Side-chain variants of a minibinder against a haloacid dehalogenase

The surface covered by the binder, on a haloacid dehalogenase from Verrucomicrobiota, comprised a long helix rich in charged residues, a second helix bearing two tryptophans, and several neighboring loops. A helical minibinder of 93 residues lay across it. All structures and binding effects described here came from a predictive model, and none was measured in a laboratory.

Target sequence: MPPPIRAVIFDFDGLIVDTESTGYHTWREIFDQHGHELPLERYAQAVGTDFITGSYDPRRDLEQLTSREFDWDAVEMQRKTHENELRKHLQLLPGVADRLQEAATLGLRIAIASSSPRVWINSWMDQLGLHDHFHHISTVDDTGKVKPDPSLFLHAAEKLGVAPEEAVIFEDSLNGLRAAMAAGIRCIVAPGPMTRHLDFTGAWKRVSSLAEVSLRELI

Starting binder sequence: GMREKIRELQKMSDEELFKLLKKHVEKHFPDDLDILDSYYFKSWLWEMVFFFKAFRDDLDNSDFSEEELQEKVDKFFEDLVGLVKEFIKRARQ

The predicted pose of the binder on its target:
């Protein structure tokens, strides 16, 4: 018999706030300006892999499509500035506010576990007014490791004072699901536009948004 | 003092901040300029500029002493170097 759920651990990027679609949107605009479409599926291939290792490069893609050379330092400066401006208007994804309130009402321990640096998470916590909603925040600064390594989730569970079996993870990504499985923590996946095409076999539940989840029914 | 220096940084453009951070990193990783000049690193470094701006503004709005401000600024740049070291390690795999 599984023990009762005592804690909820949230991913951040793509789960609490859609911080990834702004990258796609700003690149799509650049492609449109040069007479080419950038399908979401083409861009999203990088999200399902290690984007840092360069599996898809929209700069190279556009150069090949147009047979042009670009001043990429100038283009990237403008694109990142525009993306940052778009990010100022982002709001919590559907159901997130309700799940945070529900978790608090039920007396659950609540944490963030993110592969992003603490400065990134803190900037968002300021913008969204979320500082009082979490008992703990685990970041790459704490563990030195990122998902799919389980360390972030195990660190969060430890800091919340719960066993892995007593926690539930909310995630949107394949690497996040892999980290949860490696940590032995049940994971509910809510894939976003960038990840919904991926295979989330191993998830405890798959939902379209956190609005579909009832924590009361899980305890 | 340190608070005055923070306010001078607030007058810098995003491009000037990018160059400042990049130059700092280049001093610590002179053998990795191929990675530091790559698209992926520059895109990542732009995120650090936006983090730095938020950090800088938080310090200006704080009640921290001059010594505490210096410690926090030093910590930011030490953490930046550590994150870049990890970026380079992953890029070389």
């Amino acid at each position: 018999m599984p023990p009762p759920i005592r804690a909820v651990i949230f991913d951040f990027d793509g789960l609490i706030v859609d911080t990834e679609s702004t990258g796609y949107h700003t690149w799509r605009e650049i492609f449109d300006q040069h007479g080419h479409e950038l399908p979401l599926e083409r861009y999203a291939q990088a999200v399902g892999t290690d984007f840092i290792t360069g599996s898809y490069d929209p700069r190279r893609d556009l150069e090949q499509l147009t047979s042009r050379e670009f001043d990429w330092d100038a283009v990237e400066m403008q694109r990142k500035t525009h993306e940052n401006e778009l990010r100022k208007h982002l709001q919590l994804l559907p159901g997130v506010a309700d799940r945070l309130q529900e978790a608090a009402t039920l007396g659950l321990r609540i944490a963030i576990a993110s592969s992003s640096p603490r400065v990134w998470i803190n900037s968002w916590m300021d913008q969204l007014g979320l500082h009082d909603h979490f008992h703990h925040i685990s970041t790459v600064d704490d563990t030195g490791k990122v998902k799919p390594d389980p360390s972030l989730f195990l660190h969060a569970a430890e800091k919340l004072g719960v066993a892995p079996e007593e926690a539930v993870i909310f995630e949107d990504s394949l690497n996040g699901l892999r980290a949860a499985m490696a940590a032995g923590i049940r994971c509910i996946v809510a894939p976003g536009p960038m990840t919904r095409h991926l295979d989330f076999t191993g998830a405890w539940k798959r939902v379209s948004s956190l609005a579909e989840v009832s924590l009361r029914e899980l305890i | 003092g340190m608070r005055e220096k923070i306010r001078e940084l607030q007058k810098m453009s995003d491009e000037e901040l990018f160059k400042l951070l990049k130059k700092h990193v280049e001093k610590h990783f002179p053998d990795d300029l191929d990675i530091l000049d790559s698209y992926y690193f520059k895109s990542w470094l732009w995120e650090m500029v936006f983090f730095f701006k938020a950090f800088r503004d938080d310090l200006d709005n704080s009640d921290f002493s001059e010594e505490e401000l210096q410690e926090k600024v030093d910590k930011f740049f030490e953490d930046l170097v550590g994150l870049v070291k990890e970026f380079i390690k992953r890029a070389r795999q």

The binder's fourth helix made most of the initial contacts, reaching target R59, the stretch from D73 to R87, and V119 and W120. Its fifth helix met target loop residues D50, I52 and P117. At each step a variant was ranked against the working design, meaning the best sequence up to that point.

Step 1. The mutations E47D and E86T were made together. Binder E47, in the fourth helix, had formed salt bridges with target K80 and R87 while lying near the like-charged E83; binder E86, in the fifth, had no stable contact. With both in place, predicted binding rose sharply, and the pair was carried forward. D47 kept both bridges and lay clear of target E83, while T86 grazed target V140 and G144. Reduced repulsion may have helped, although neither mutation was tested alone.

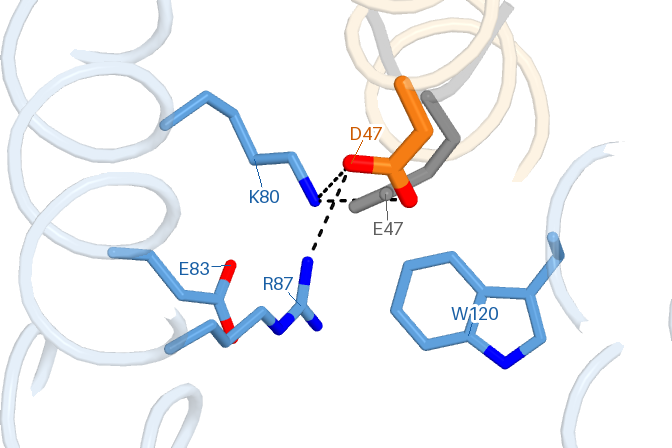
E47D, with the old side chain in gray, the new one in orange, and target K80, E83, R87 and W120 in blue. These views use one predicted model apiece and draw its polar contacts as dashes; the text goes by what most predictions agree on, which may be fewer bonds.

Step 2. Y39R was paired with F87L. Y39, early in the fourth helix, had rested against target R59 and E76, while F87 in the fifth had no lasting partner. The predicted verdict on binding was unfavorable, and the working design stood. R39 formed a salt bridge with target E63 but approached target R60, and L87 met target F51. Repulsion between the arginines was one possible cost.

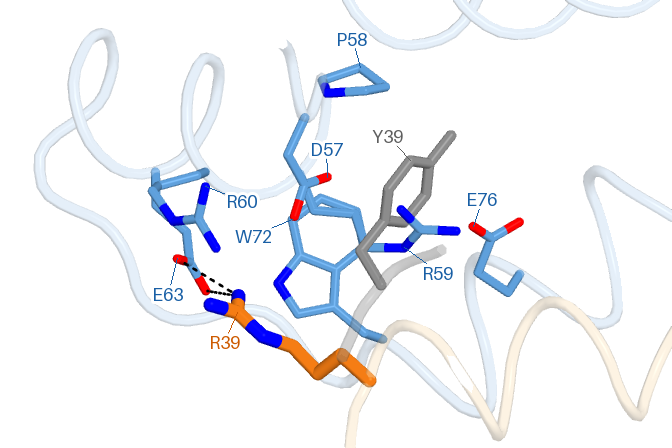
Y39R among target R59, R60, E63 and E76.

Step 3. L83A shortened a fifth-helix side chain that had lain against target P117. According to the prediction, this variant bound far better than the working design, which it replaced. A83 still touched the proline, but the binder shifted: Y39 reached target W72, D47 met target W120 and came near E83, and binder F51 left target V119. The leucine had probably been too bulky to allow this seating.

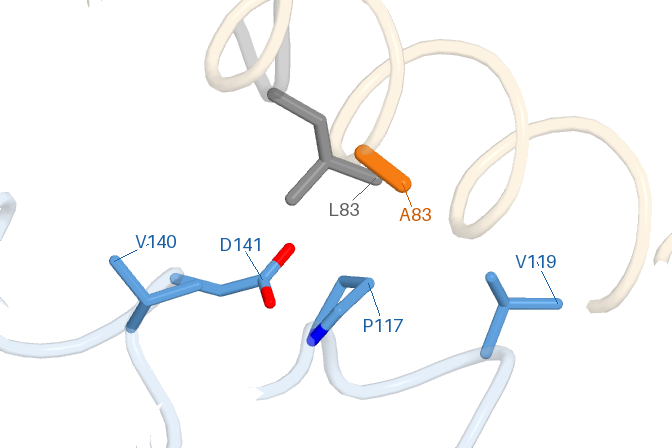
L83A beside target P117, V119, V140 and D141.

Step 4. F55H and D58Y altered two positions late in the fourth helix, neither in consistent contact with the target. The model marked the variant as probably a worse binder, and it was set aside. H55 hydrogen-bonded to target D126, which Y58 only brushed. Elsewhere, binder F50 exchanged target K80 and T81 for R87, and new hydrogen bonds reached target R59 and D141. These mixed changes did not explain the decline.

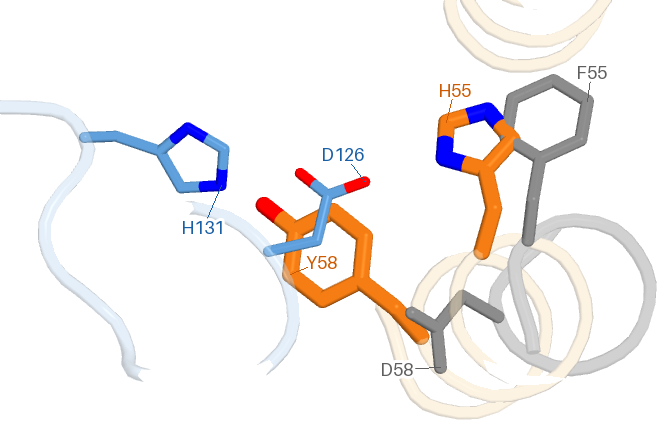
F55H and D58Y with target D126 and H131.

Step 5. Y39N and F51A removed two aromatic rings from the fourth helix. Y39 had contacted target R59, W72 and E76, hydrogen-bonding to the last, and binder F51 had pressed against target W120, S123 and W124. The variant showed a gain in predicted affinity and became the working design. N39 retained only target R59, and A51 lightly touched target V119 and S123. Binder E15 now met target M77, W44 met target P117, and W46 gained a backbone hydrogen bond with target N84. Less bulk may have let neighboring residues settle, though the two contributions were not separated.

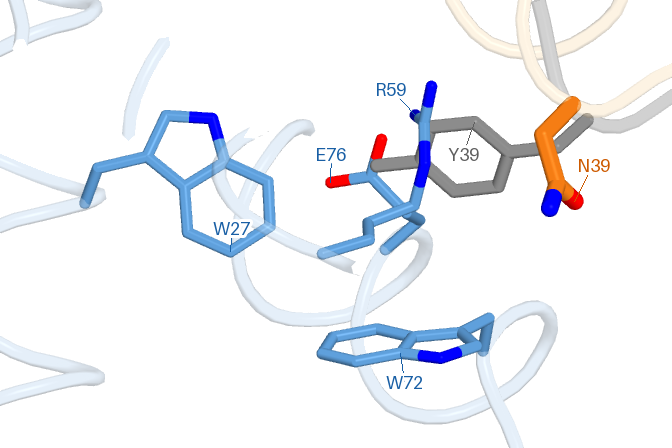
Y39N near target W27, R59, W72 and E76.

Step 6. Y40D and T86N replaced residues that had leaned on target F51 and V140, respectively. With these mutations in place, computed binding stayed about level, and neither was kept. D40 formed a salt bridge with target R59 but sat near the acidic D57, and N86 hydrogen-bonded to target D141. Binder R90 lost its bridge to target D50, so gains and losses plausibly cancelled.

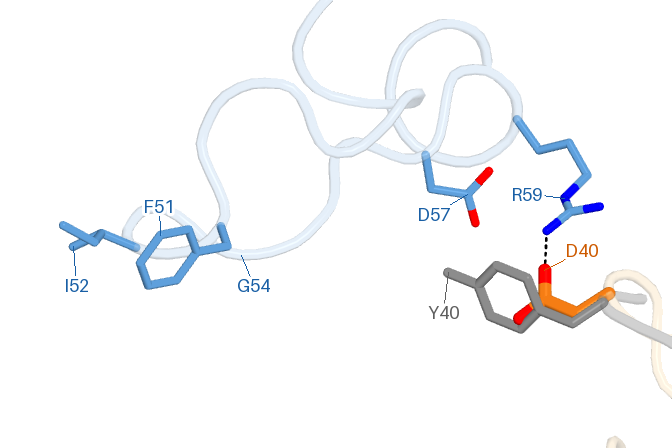
Y40D with target F51, D57 and R59.

Step 7. M48L was combined with F87Y. M48, midway along the fourth helix, had contacted target W120, and F87 had contacted target I52. The modelled verdict was neutral, leaving the working design unchanged. L48 lay against target V119 instead, while Y87 stayed on target I52. One nonpolar contact apparently substituted for another.

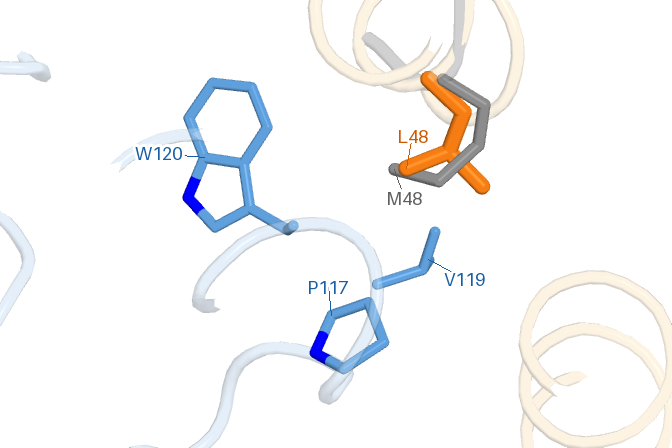
M48L beside target P117, V119 and W120.

Step 8. W44M and W46I replaced both tryptophans of the fourth helix. W44 had covered target P117; W46 had lain along target M77 and K80, with a backbone hydrogen bond to N84. The variant was predicted to bind worse than the working design and was dropped. M44 held no regular contact, and I46 touched target E76, M77 and K80 without the hydrogen bond. Binder F50 also lost target R87, K88 and W120. The broad surface of one or both rings probably mattered.

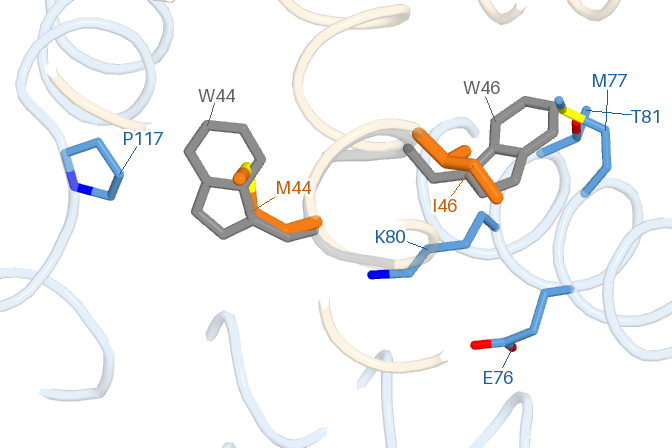
W46I and W44M with target E76, M77, K80 and P117.

Step 9. N39Y restored a tyrosine where asparagine had touched target R59, and W46Y changed the ring lying on target M77 and K80. The prediction indicated a probably neutral change, which was not retained. Y39 regained target W72 and E76, and Y46 preserved the tryptophan's contacts, including the backbone hydrogen bond. Tyrosine thus seemed adequate at position 46, while the added contacts at 39 brought no evident benefit.

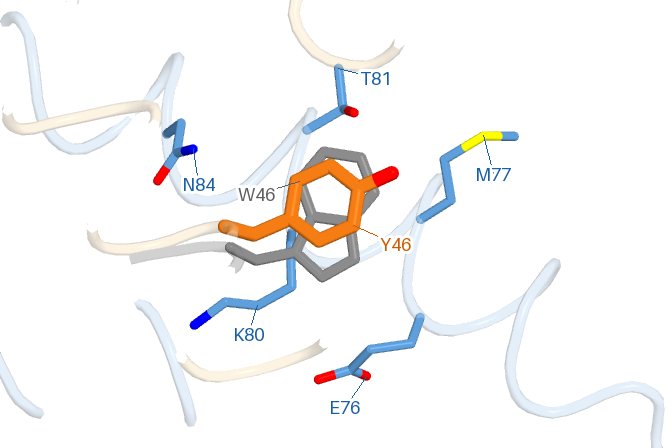
W46Y against target M77, K80 and N84.

Step 10. M48L returned, this time with G82S in the fifth helix. M48 had rested on target W120, and G82 had skimmed target D141. The variant showed essentially no change in computed affinity and was not adopted. L48 again moved to target V119, and S82 remained in marginal contact with target D141, suggesting that both sites tolerated modest substitutions.

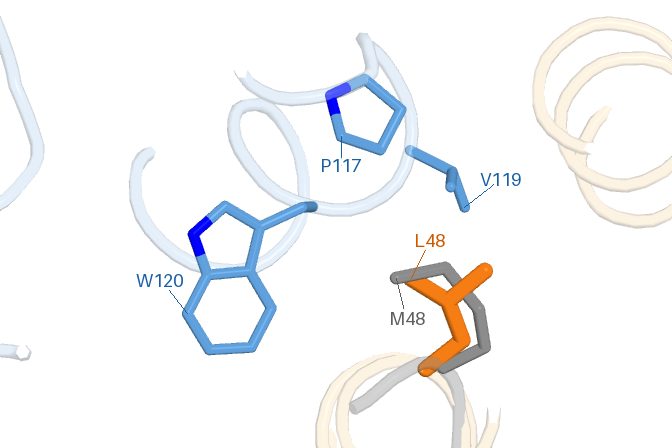
M48L with target P117, V119 and W120.

Step 11. D14T, in the second helix, accompanied R90V, in the fifth. D14 had only grazed target T81, whereas R90 had formed a salt bridge with target D50 and lain across I52 and V146. With this pair in place, predicted binding fell, and the working design stood. T14 had no stable partner, V90 kept only target V146, and binder Y40 lost target F51. Valine was plausibly too short to span these loops, although D14T may have contributed.

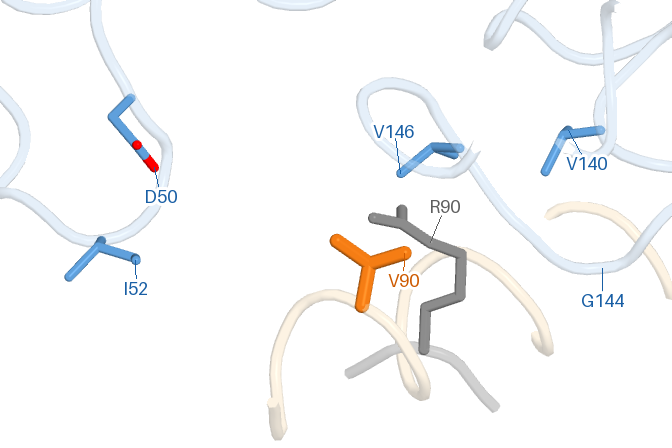
R90V near target D50, I52 and V146.

Step 12. W46Y was tested with A54V. W46 had covered target M77 and K80, and A54, farther along the fourth helix, had just reached target S123 and Q127. For this pair the predicted verdict was neutral, and neither mutation was kept. Y46 again reproduced the tryptophan's contacts, while V54 fitted against target S123, D126 and Q127. There appeared to be room for valine but little reward for it.

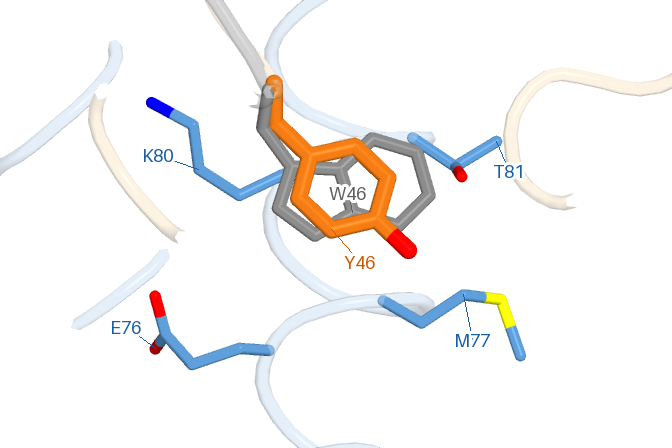
W46Y beside target E76, M77, K80 and T81.

Step 13. D37G removed a third-helix side chain that had no persistent contact with the target. According to the prediction, the variant bound much like the working design, which was retained. G37 likewise had no partner, consistent with a position outside the interface.

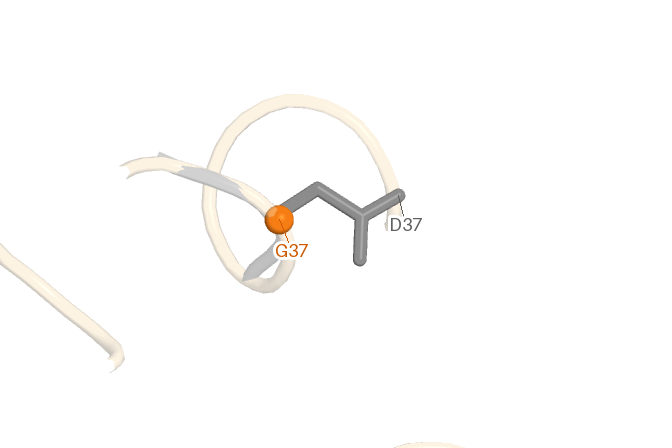
D37G, with no target residue near enough to be drawn.

Step 14. D57N and F87Y were made together. Binder D57, in the fourth helix, had made no regular contact, and F87 had rested on target I52. The change was modelled as probably neutral and was not carried forward. N57 remained unengaged, and Y87 touched target I52 only lightly, suggesting that little depended on that contact.

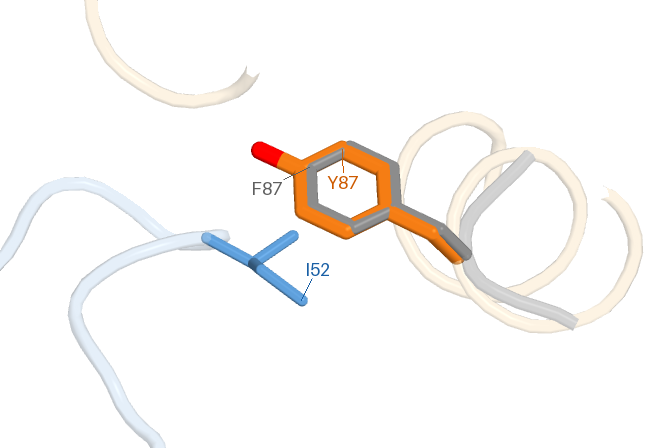
F87Y next to target I52.

Step 15. A54Y and A83K enlarged two alanines, the first of which had brushed target S123 and Q127 while the second sat against target P117. The variant suffered a large loss in predicted affinity and was discarded. The model could not place the binder reliably, so no new contacts could be assigned. Crowding at position 83 would agree with the earlier preference for alanine over leucine, but the tyrosine could also have obstructed the fit.

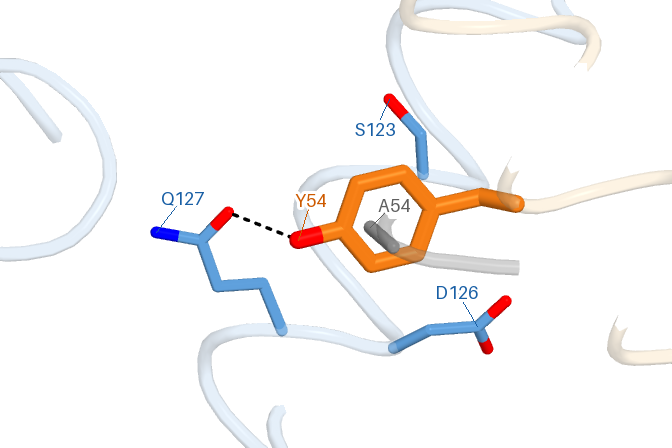
A54Y with target S123, D126 and Q127.

Step 16. F55H and D58Y were tried again, now in a design carrying Y39N and F51A. F55 had no lasting contact, and D58 lay near the like-charged target D126. With the pair in place, predicted binding rose, and the variant became the working design. H55 hydrogen-bonded to target D126, and Y58 settled against target D126 and H131. Unlike in step 4, the mutations removed a close pairing of acids and seated the tyrosine fully, which may explain the opposite outcome.

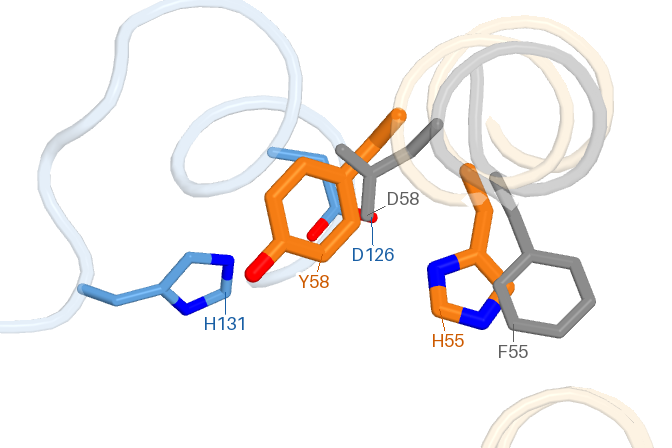
D58Y and F55H beside target D126 and H131.

Step 17. A54G was combined with R90M. A54 had contacted target S123, and R90 had bridged to target D50 while covering I52 and V146. The computed verdict was neutral, and the working design stayed. G54 grazed target S123 and Q127, and M90 touched all of the arginine's partners without a salt bridge. Set beside R90V, this suggested that reach mattered more than charge, though neither substitution was made alone.

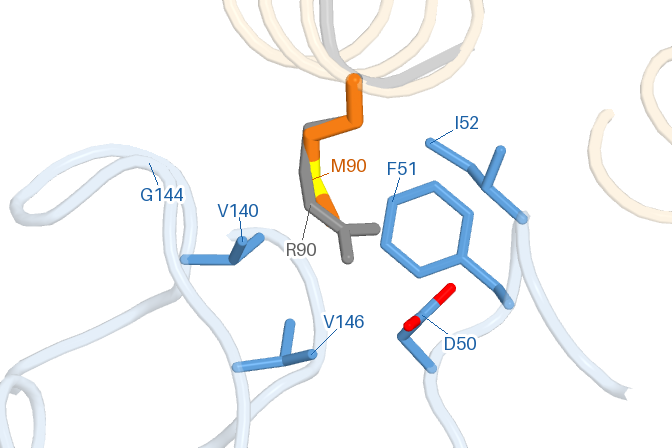
R90M among target D50, I52 and V146.

Step 18. E15L, in the second helix, was paired with F87Y. E15 had lain against target M77, and F87 by now rested on target F51. The variant was predicted to bind about as well as the working design and was not kept. Both new side chains retained the same partners, which probably accounted for the similarity.

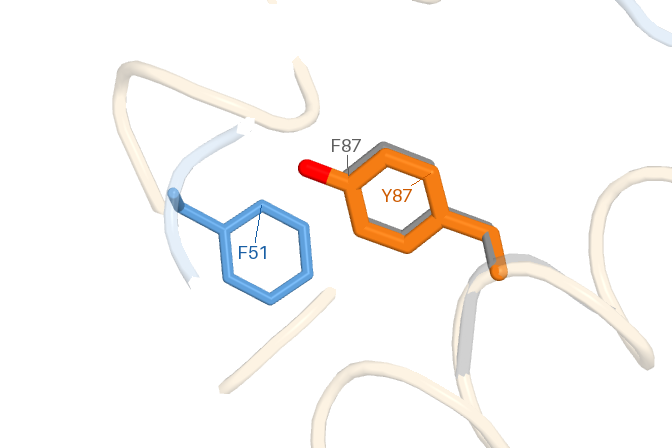
F87Y next to target F51.

The best design was that of step 16, which carried Y39N, E47D, F51A, F55H, D58Y, L83A and E86T. It was predicted to bind far better than the starting design, and its interface was modelled with confidence.

Final binder sequence: GMREKIRELQKMSDEELFKLLKKHVEKHFPDDLDILDSNYFKSWLWDMVFAFKAHRDYLDNSDFSEEELQEKVDKFFEDLVGAVKTFIKRARQ

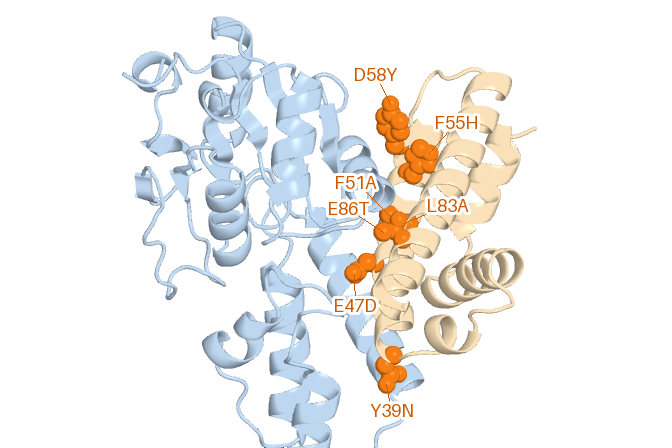
The final complex, with the target in pale blue, the binder in pale orange, and side chains that differ from the start as orange spheres.

The predictions favored an interface carried by the binder's fourth helix. Its center held an aromatic residue at 46, tryptophan or tyrosine, against target M77 and K80, and a short acid at 47 bridging to target K80 and R87. Binder W44 covered target P117, and binder F50 lay between the two target helices, touching N84, R87, W120 and W124. Asparagine at 39 and alanine at 51 were favored as a pair, and only with them present did histidine at 55 and tyrosine at 58, facing target D126, improve predicted binding.

On the fifth helix, the clearest preference was for alanine at 83 against target P117, the only gain traced to a single mutation. Threonine at 86, favored together with D47, met target V140 and D141, and a long side chain at 90, arginine or methionine, spanned target D50, I52 and V146. Binder positions 15, 37, 48 and 82 tolerated the substitutions tried, as 87 did tyrosine. With the caution that each came from a paired change, the predictions argued against arginine at 39, losing the rings at both 44 and 46, a short side chain at 90, and above all large residues at both 54 and 83.